# Minibinder design against an aldehyde-activating protein

The target is an aldehyde-activating protein from Alphaproteobacteria.

Target sequence: MLISGQCLCGAVHYRGETEPQFQVKCYCTDCRKSSAAGHAAMMGFAREAIAVSGEVKEFHSRADSGTEVARAFCPICGSGIYSKNAAMPHLIFLRASTLDNPDLFAPQIVVWAARAPSWDPVAKGIQAFSEGPPRG

Starting binder sequence: MSRREKRRAYIRALAEEDFEEALRITLAMAGKEAEQLKENVSKMNDEEKRKFFKSLVLYFFGADYDEALEELQQ

Co-folded model of the target and the binder:
């Protein structure tokens, strides 16, 4: 699969040729606030398979799971580009909203569905989990 | 069954395309979503099941399928 995308202003862009390992809509509070929408739409790839060009700024925070998360955005236009989760150090999660072809995003699950705001309901026909990944 | 044992059994089921076994393991971990998971899977063909159950490796186990498959051989 050929993947490419860019921020609103074009200063940050990415490219890769690989298959996504994970395609998710996440309704957790951090994802809602960082996406400027009711949820984040994310595609997980091996980090080495995605080349990111241009300058990003990262905001670091701690997820409800206790794991550190870095969220990268374009410092010029503010577009969210990707996140990195310290529990999955080999993965990069690209924001599907920045894809040059947005129809490549094919989410297979929804997580944190219990937090969906009334104006951004969980779509029917996709497996939804009320909470995040089980802690094991 | 331990988390590691569940992961090993699940990866083996995927490698063997034993989607009934993959479903059984995920139902045990799905909690209150188990009925919806069973219903959703009942509507999938084999290609859809393969893609779906591979996507759950990351959700349930935090693991990459190819890496987990290599570990199974140890």

All structures and outcomes here are computed predictions, and none has been checked by experiment.

## Helices 3 and 4 at the target's aromatic surface

Glu33→Ser/Phe60→Val is predicted to bind far worse than the starting design, which remains the parent sequence. Binder Glu33 rests against target Phe129 and hydrogen-bonds to Ser130, including its backbone, while binder Phe60 lies on target Phe129 and Pro134. The candidate cannot be placed reliably on the target. Both new side chains may be too short, though their effects cannot be separated.

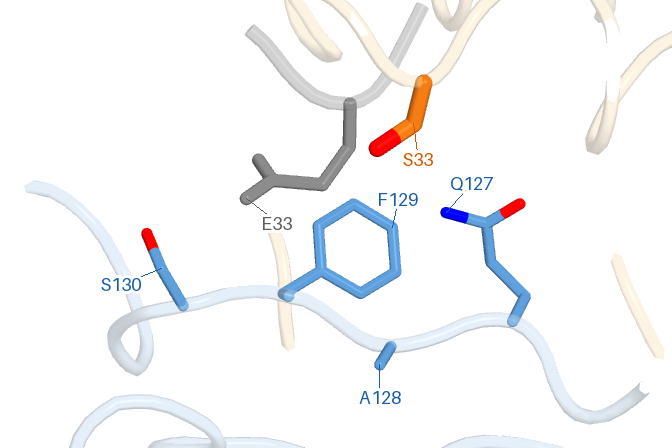
Glu33→Ser near target Phe129 and Ser130, with the old side chain gray, the new one orange and target residues blue. Dashes in these pictures mark polar contacts in a single prediction; the text goes by what most predictions agree on, which may be fewer bonds.

Ser55→His/Leu58→Val is expected to be a stronger binder and becomes the parent sequence. Where Ser55 meets only target Gln108, histidine also reaches Gln21, Phe22 and Gln23, hydrogen-bonding to the Gln23 backbone. Val58 keeps target Phe22 and Leu91, gives up Met88 and Phe93, and adds Gln21. Binder Lys51 also gains target Gln108. Either swap could account for the improvement.

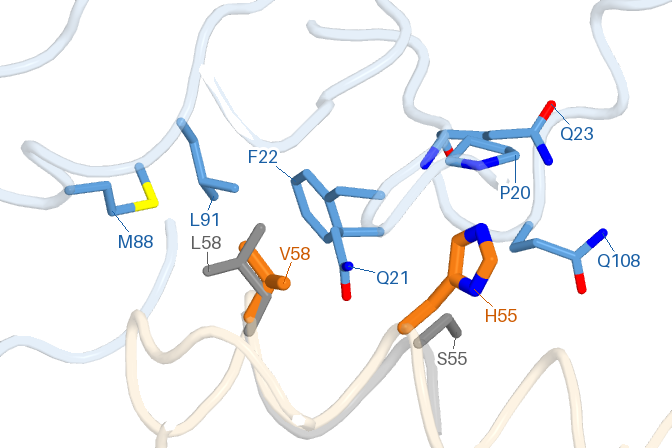
Ser55→His/Leu58→Val with target Gln21, Phe22, Gln23, Leu91 and Gln108.

With Tyr59→Asn/Phe60→Tyr, the candidate is predicted to bind far more weakly and is dropped. Binder Tyr59 sits among target Phe22, Ile109, Val111, Phe129, Gly132, Pro133 and Pro134, and hydrogen-bonds to the Gly132 backbone. No dependable complex emerges after the swaps. Small, polar asparagine probably suits this largely nonpolar pocket poorly, and the added hydroxyl at 60 may also interfere.

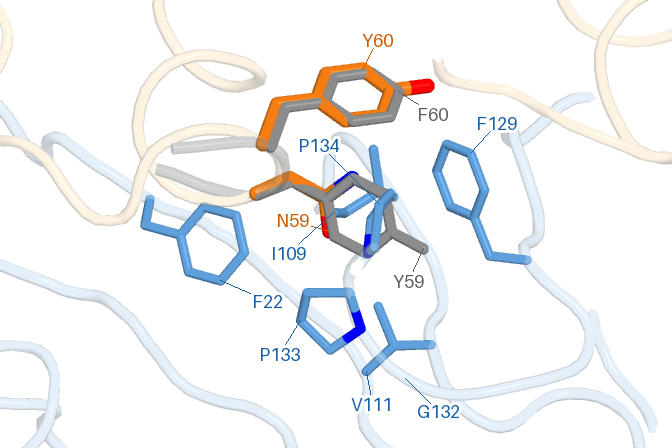
Tyr59→Asn/Phe60→Tyr among target Phe22, Ile109, Val111, Phe129 and Pro134.

## The central pocket and its flanks

Asp66→Glu/Glu67→Ala is predicted to bind about as well as the parent sequence, which is kept. In binder helix 5, Asp66 grazes target Gln21 and Glu67 leans on target His90. Neither replacement holds a steady contact, suggesting that these peripheral interactions contribute little.

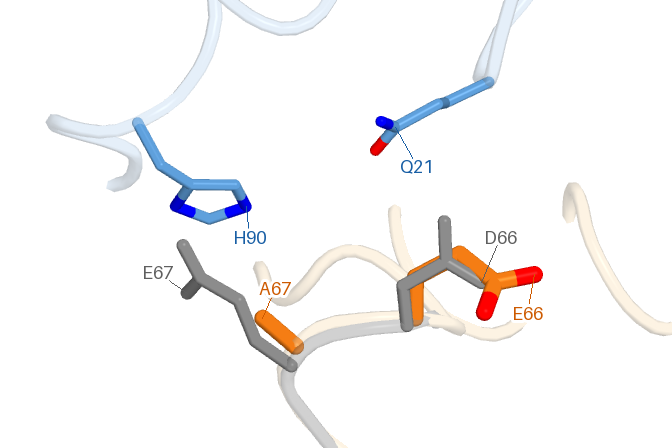
Asp66→Glu/Glu67→Ala beside target Gln21 and His90.

Glu33→Tyr/Gln36→Leu/Tyr59→Leu is expected to be a much weaker binder and is set aside. Its position on the target is uncertain. Leucine cannot reproduce the side-chain hydrogen bonds from binder Gln36 to target Gln127 and the Ala128 backbone. The other swaps remove the pocket's aromatic ring and the carboxylate facing target Ser130, so several losses may combine.

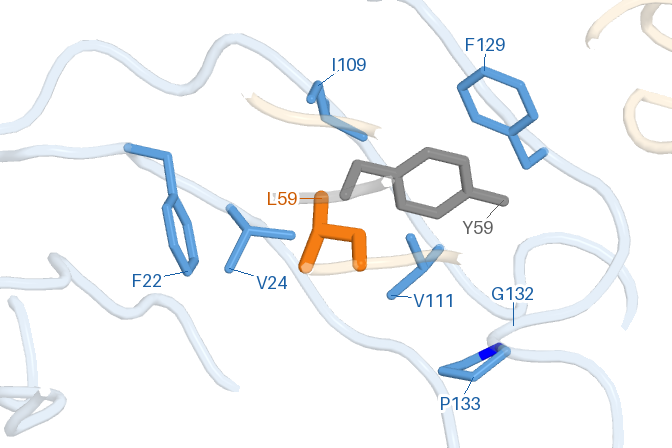
Tyr59→Leu with target Phe22, Ile109, Val111 and Phe129.

The candidate Val58→Ile/Asp66→Gly is predicted to bind worse, leaving the parent sequence unchanged. Ile58 retains target Gln21 and Phe22 but loses Leu91, and Gly66 only brushes target His90. Binder Tyr65 picks up target Leu91 and a hydrogen bond to Gln21. Isoleucine may fit less neatly, or flexible glycine may loosen helix 5.

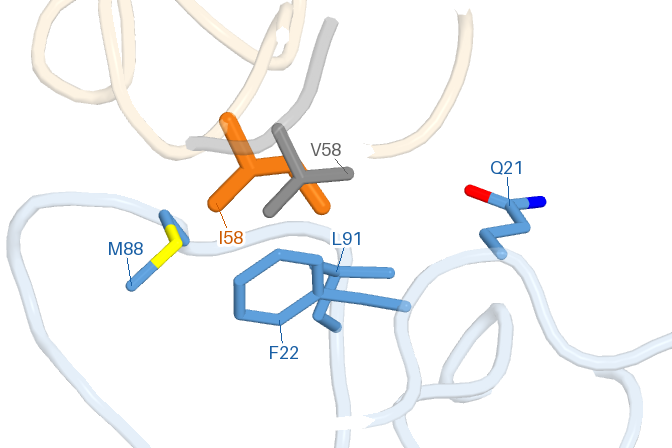
Val58→Ile near target Gln21, Phe22, Met88 and Leu91.

Gln36→Lys/Lys51→Asn is predicted to bind far worse and is not retained. The swaps alter the binder residues facing target Gln127 and Ala128 (position 36) and Gln108 (position 51), and no trustworthy arrangement results. Unlike glutamine, a charged lysine side chain cannot accept hydrogen bonds, which might matter, as might the shorter reach at 51.

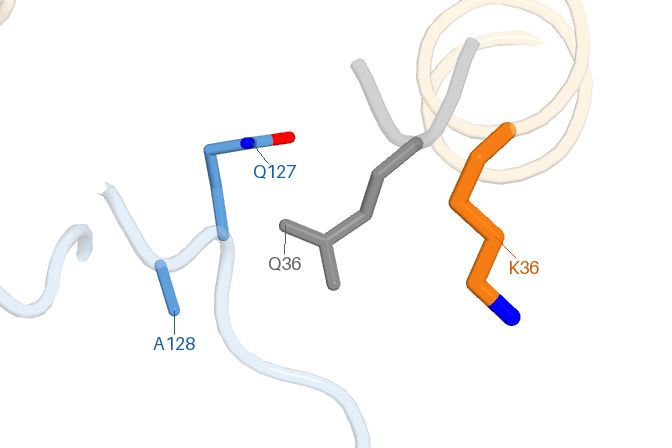
Gln36→Lys laid onto the parent sequence's pose, beside target Gln127 and Ala128.

Swapping His55→Leu/Glu67→Tyr gives a candidate predicted to bind more weakly, so the parent sequence stays. Leu55 keeps target Phe22 and Gln108 and adds Ile109, but loses Gln21 and Gln23, including the hydrogen bond. Tyr67 still meets target His90. Binder Lys51 and Val58 lose target Gln108 and Gln21 respectively, which could mean that helix 4 sits differently.

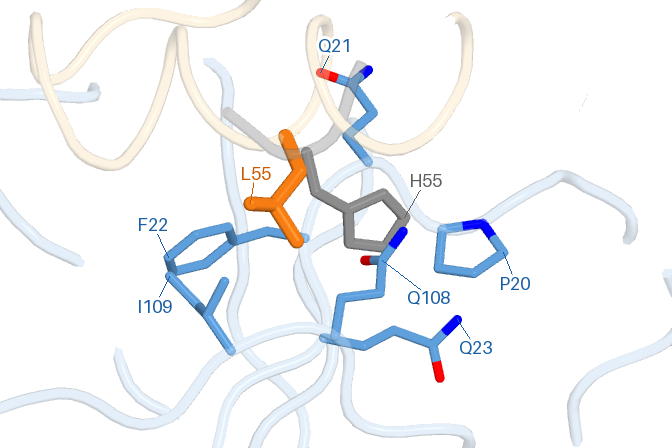
His55→Leu with target Gln21, Phe22, Gln23, Gln108 and Ile109.

Lys32→Met/Tyr65→Phe is expected to be a weaker binder and is discarded. Faint contacts from binder Lys32 to target Ser130 and from binder Tyr65 to target Gln21 disappear, while binder Asp64 gains Gln21. These small changes do not readily explain the result.

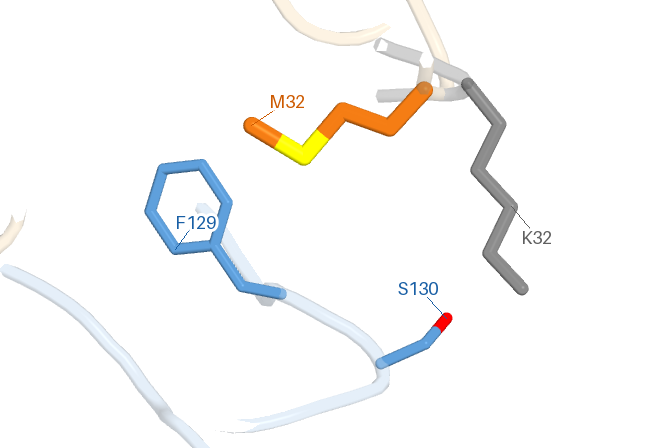
Lys32→Met beside target Phe129 and Ser130.

His55→Ala/Glu67→Val is predicted to bind more tightly and becomes the parent sequence. Ala55 touches only target Phe22 and Gln108, Val67 keeps target His90, and binder Lys51 loses target Gln108. Histidine's hydrogen bond to target Gln23 therefore looks dispensable. No new contact explains the gain, although alanine's compactness and preference for helices, or a nonpolar neighbor for His90, could help.

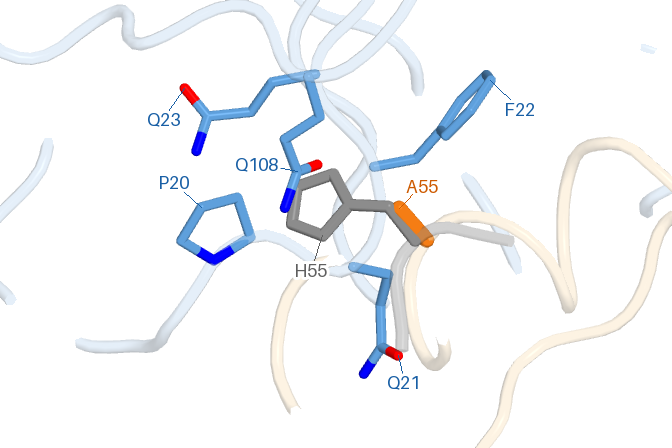
His55→Ala near target Gln21, Phe22, Gln23 and Gln108.

## Along the target's Gln127–Pro134 loop

With Leu56→Phe/Phe60→Met, the design is predicted to bind worse, and neither swap is kept. Leu56 only skims target Ile109, whereas Phe56 settles against both Ile109 and Phe129. However, Met60 loses target Phe129 and scarcely reaches Pro134, and binder Gln36 loses its packing against target Gln127 and its bond to Ala128. A ring at 56 apparently does not make up for one at 60.

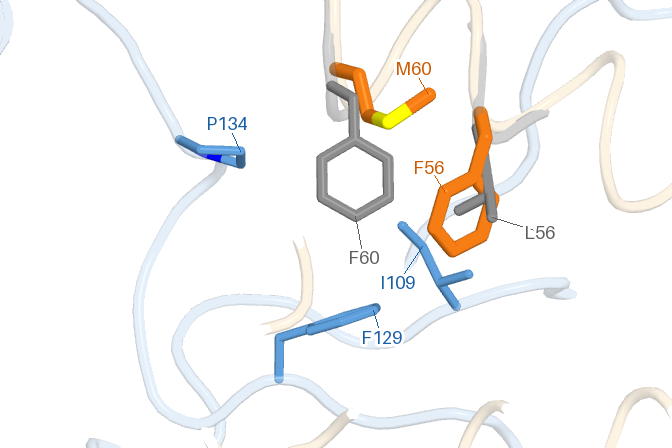
Leu56→Phe/Phe60→Met with target Ile109, Phe129 and Pro134.

Glu20→Asp/Glu33→Asp/Tyr59→Phe leaves predicted binding essentially unchanged, and the parent sequence stands. Position 20 has no lasting target contact either way, and Asp33 preserves the hydrogen bonds to target Ser130. Phe59 keeps most of the pocket but loses target Pro134 and the bond to Gly132. Binder Asp64 takes over target His90 from Val67 and bonds to target Gln21. The ring at 59 seems to matter more than its hydroxyl.

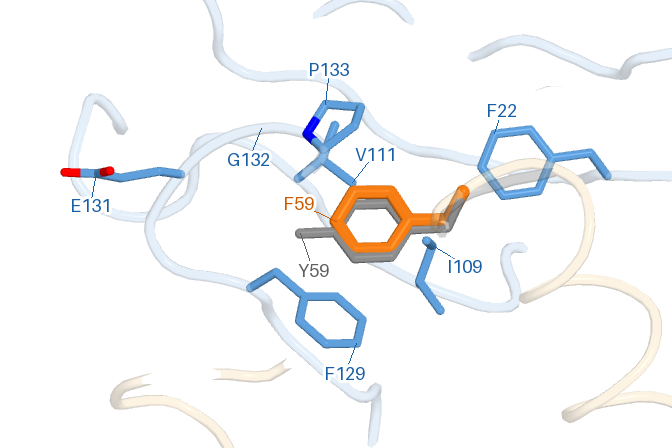
Tyr59→Phe among target Phe22, Ile109, Val111, Phe129 and Gly132.

Ala55→Leu/Leu56→Ile is expected to be a far weaker binder and is dropped. Leu55 adds target Ile109, while Ile56 has no steady contact. Binder Gln36 loses its hold on target Gln127 and Ala128, although binder Met29, Tyr59 and Asp64 gain target Pro134, Glu131 and His90 respectively. Extra bulk at 55, or branching near the backbone at 56, may shift the helices on the target.

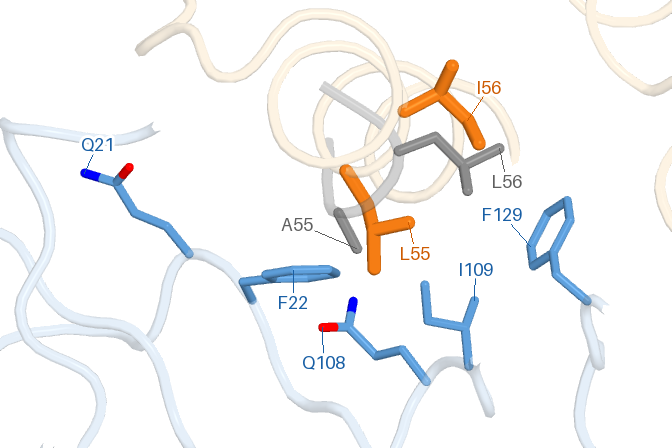
Ala55→Leu/Leu56→Ile near target Phe22, Gln108, Ile109 and Phe129.

The candidate Glu33→Gln/Phe60→Val is predicted to bind much more weakly and goes no further. It finds no convincing placement. Glutamine keeps glutamate's length but removes the charge facing target Ser130, and valine offers less surface to target Phe129 and Pro134. Both candidates containing Val60 fare badly, but both also lose the acid at 33, so the cause remains open.

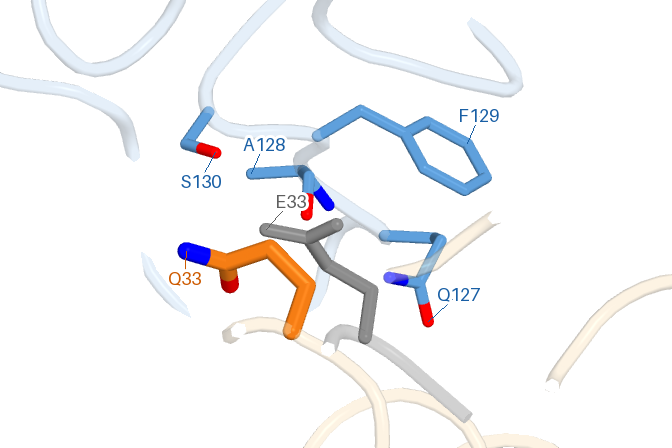
Glu33→Gln beside target Phe129 and Ser130.

Phe52→Ser/Tyr59→His is predicted to bind far worse, and the parent sequence is kept. Ser52 loses the contact that phenylalanine makes with target Gln127, and binder Gln36 releases target Gln127 and Ala128. His59 stays in the pocket but loses target Val111 and Gly132. A smaller, more polar ring and reduced support around Gln127 are both plausible causes.

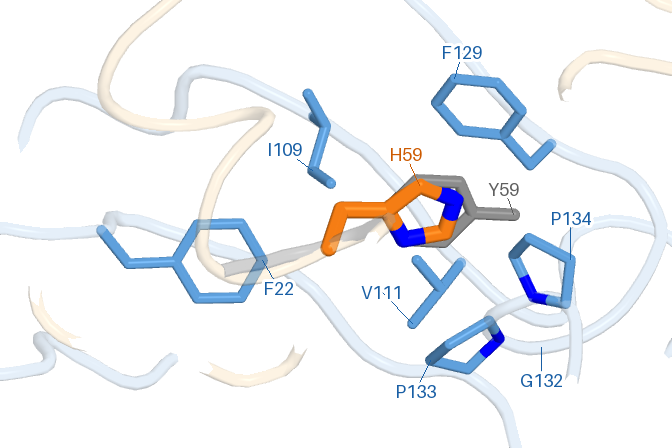
Tyr59→His with target Phe22, Ile109, Val111, Phe129 and Gly132.

Glu33→Asp/Asp64→Pro/Glu71→Asp is predicted to bind better and is carried forward. Asp33 keeps target Phe129 and the bonds to Ser130, and now also packs against that serine. In the binder loop, Asp64 meets only target Leu91, whereas proline adds Gln21 and His90. Position 71 makes no steady contact. Binder Tyr59 gains a bond to the target Glu131 backbone, while binder Gln36, Val58 and Tyr59 each shed some packing. Proline's rigidity and broader contact may help, but no candidate isolates it.

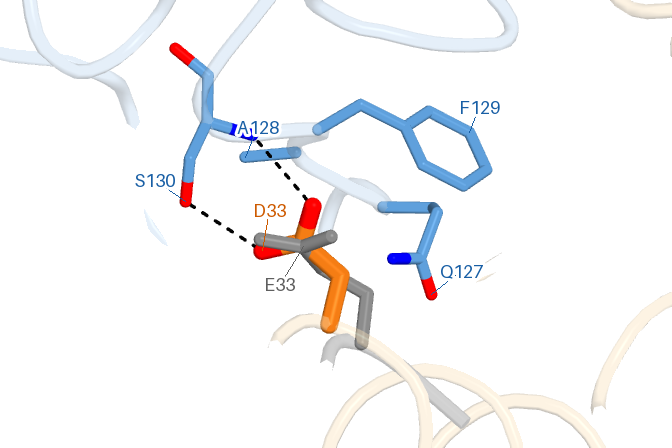
Glu33→Asp near target Gln127, Ala128, Phe129 and Ser130.

## The whole interface

The best design carries Glu33→Asp/Ser55→Ala/Leu58→Val/Asp64→Pro/Glu67→Val/Glu71→Asp. It is predicted to bind far better than the starting design, with a confidently modelled interface.

Final binder sequence: MSRREKRRAYIRALAEEDFEEALRITLAMAGKDAEQLKENVSKMNDEEKRKFFKALVVYFFGAPYDVALEDLQQ

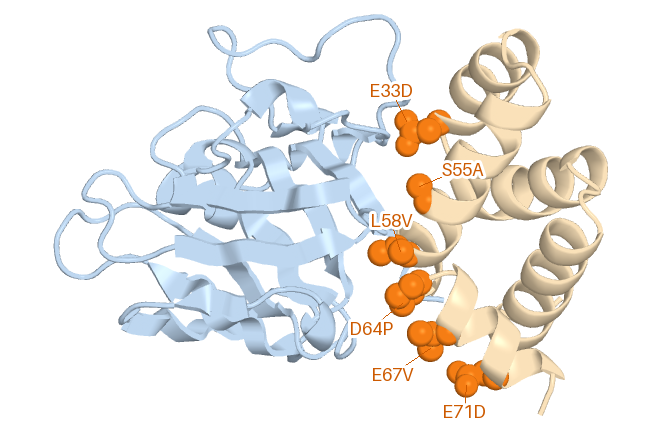
The final complex, with the target pale blue, the binder pale orange and side chains that differ from the start as orange spheres.

The predictions favor an aromatic center on binder helix 4: tyrosine or phenylalanine at 59 in the pocket lined by target Phe22, Ile109, Val111 and Phe129, and phenylalanine at 60 against target Phe129 and Pro134. Alongside it, they favor aspartate or glutamate at 33 for target Ser130, with binder Gln36 and Phe52 retained near target Gln127. Toward target Phe22, His90 and Leu91, the preferred combination is compact and nonpolar: binder Ala55, Val58, Pro64 and Val67.

The predictions argue against small or polar replacements for the ring at 59, replacing Phe60 or Gln36, removing the acid at 33, and placing leucine at 55. Because every candidate combines swaps, these preferences for individual positions remain inferences.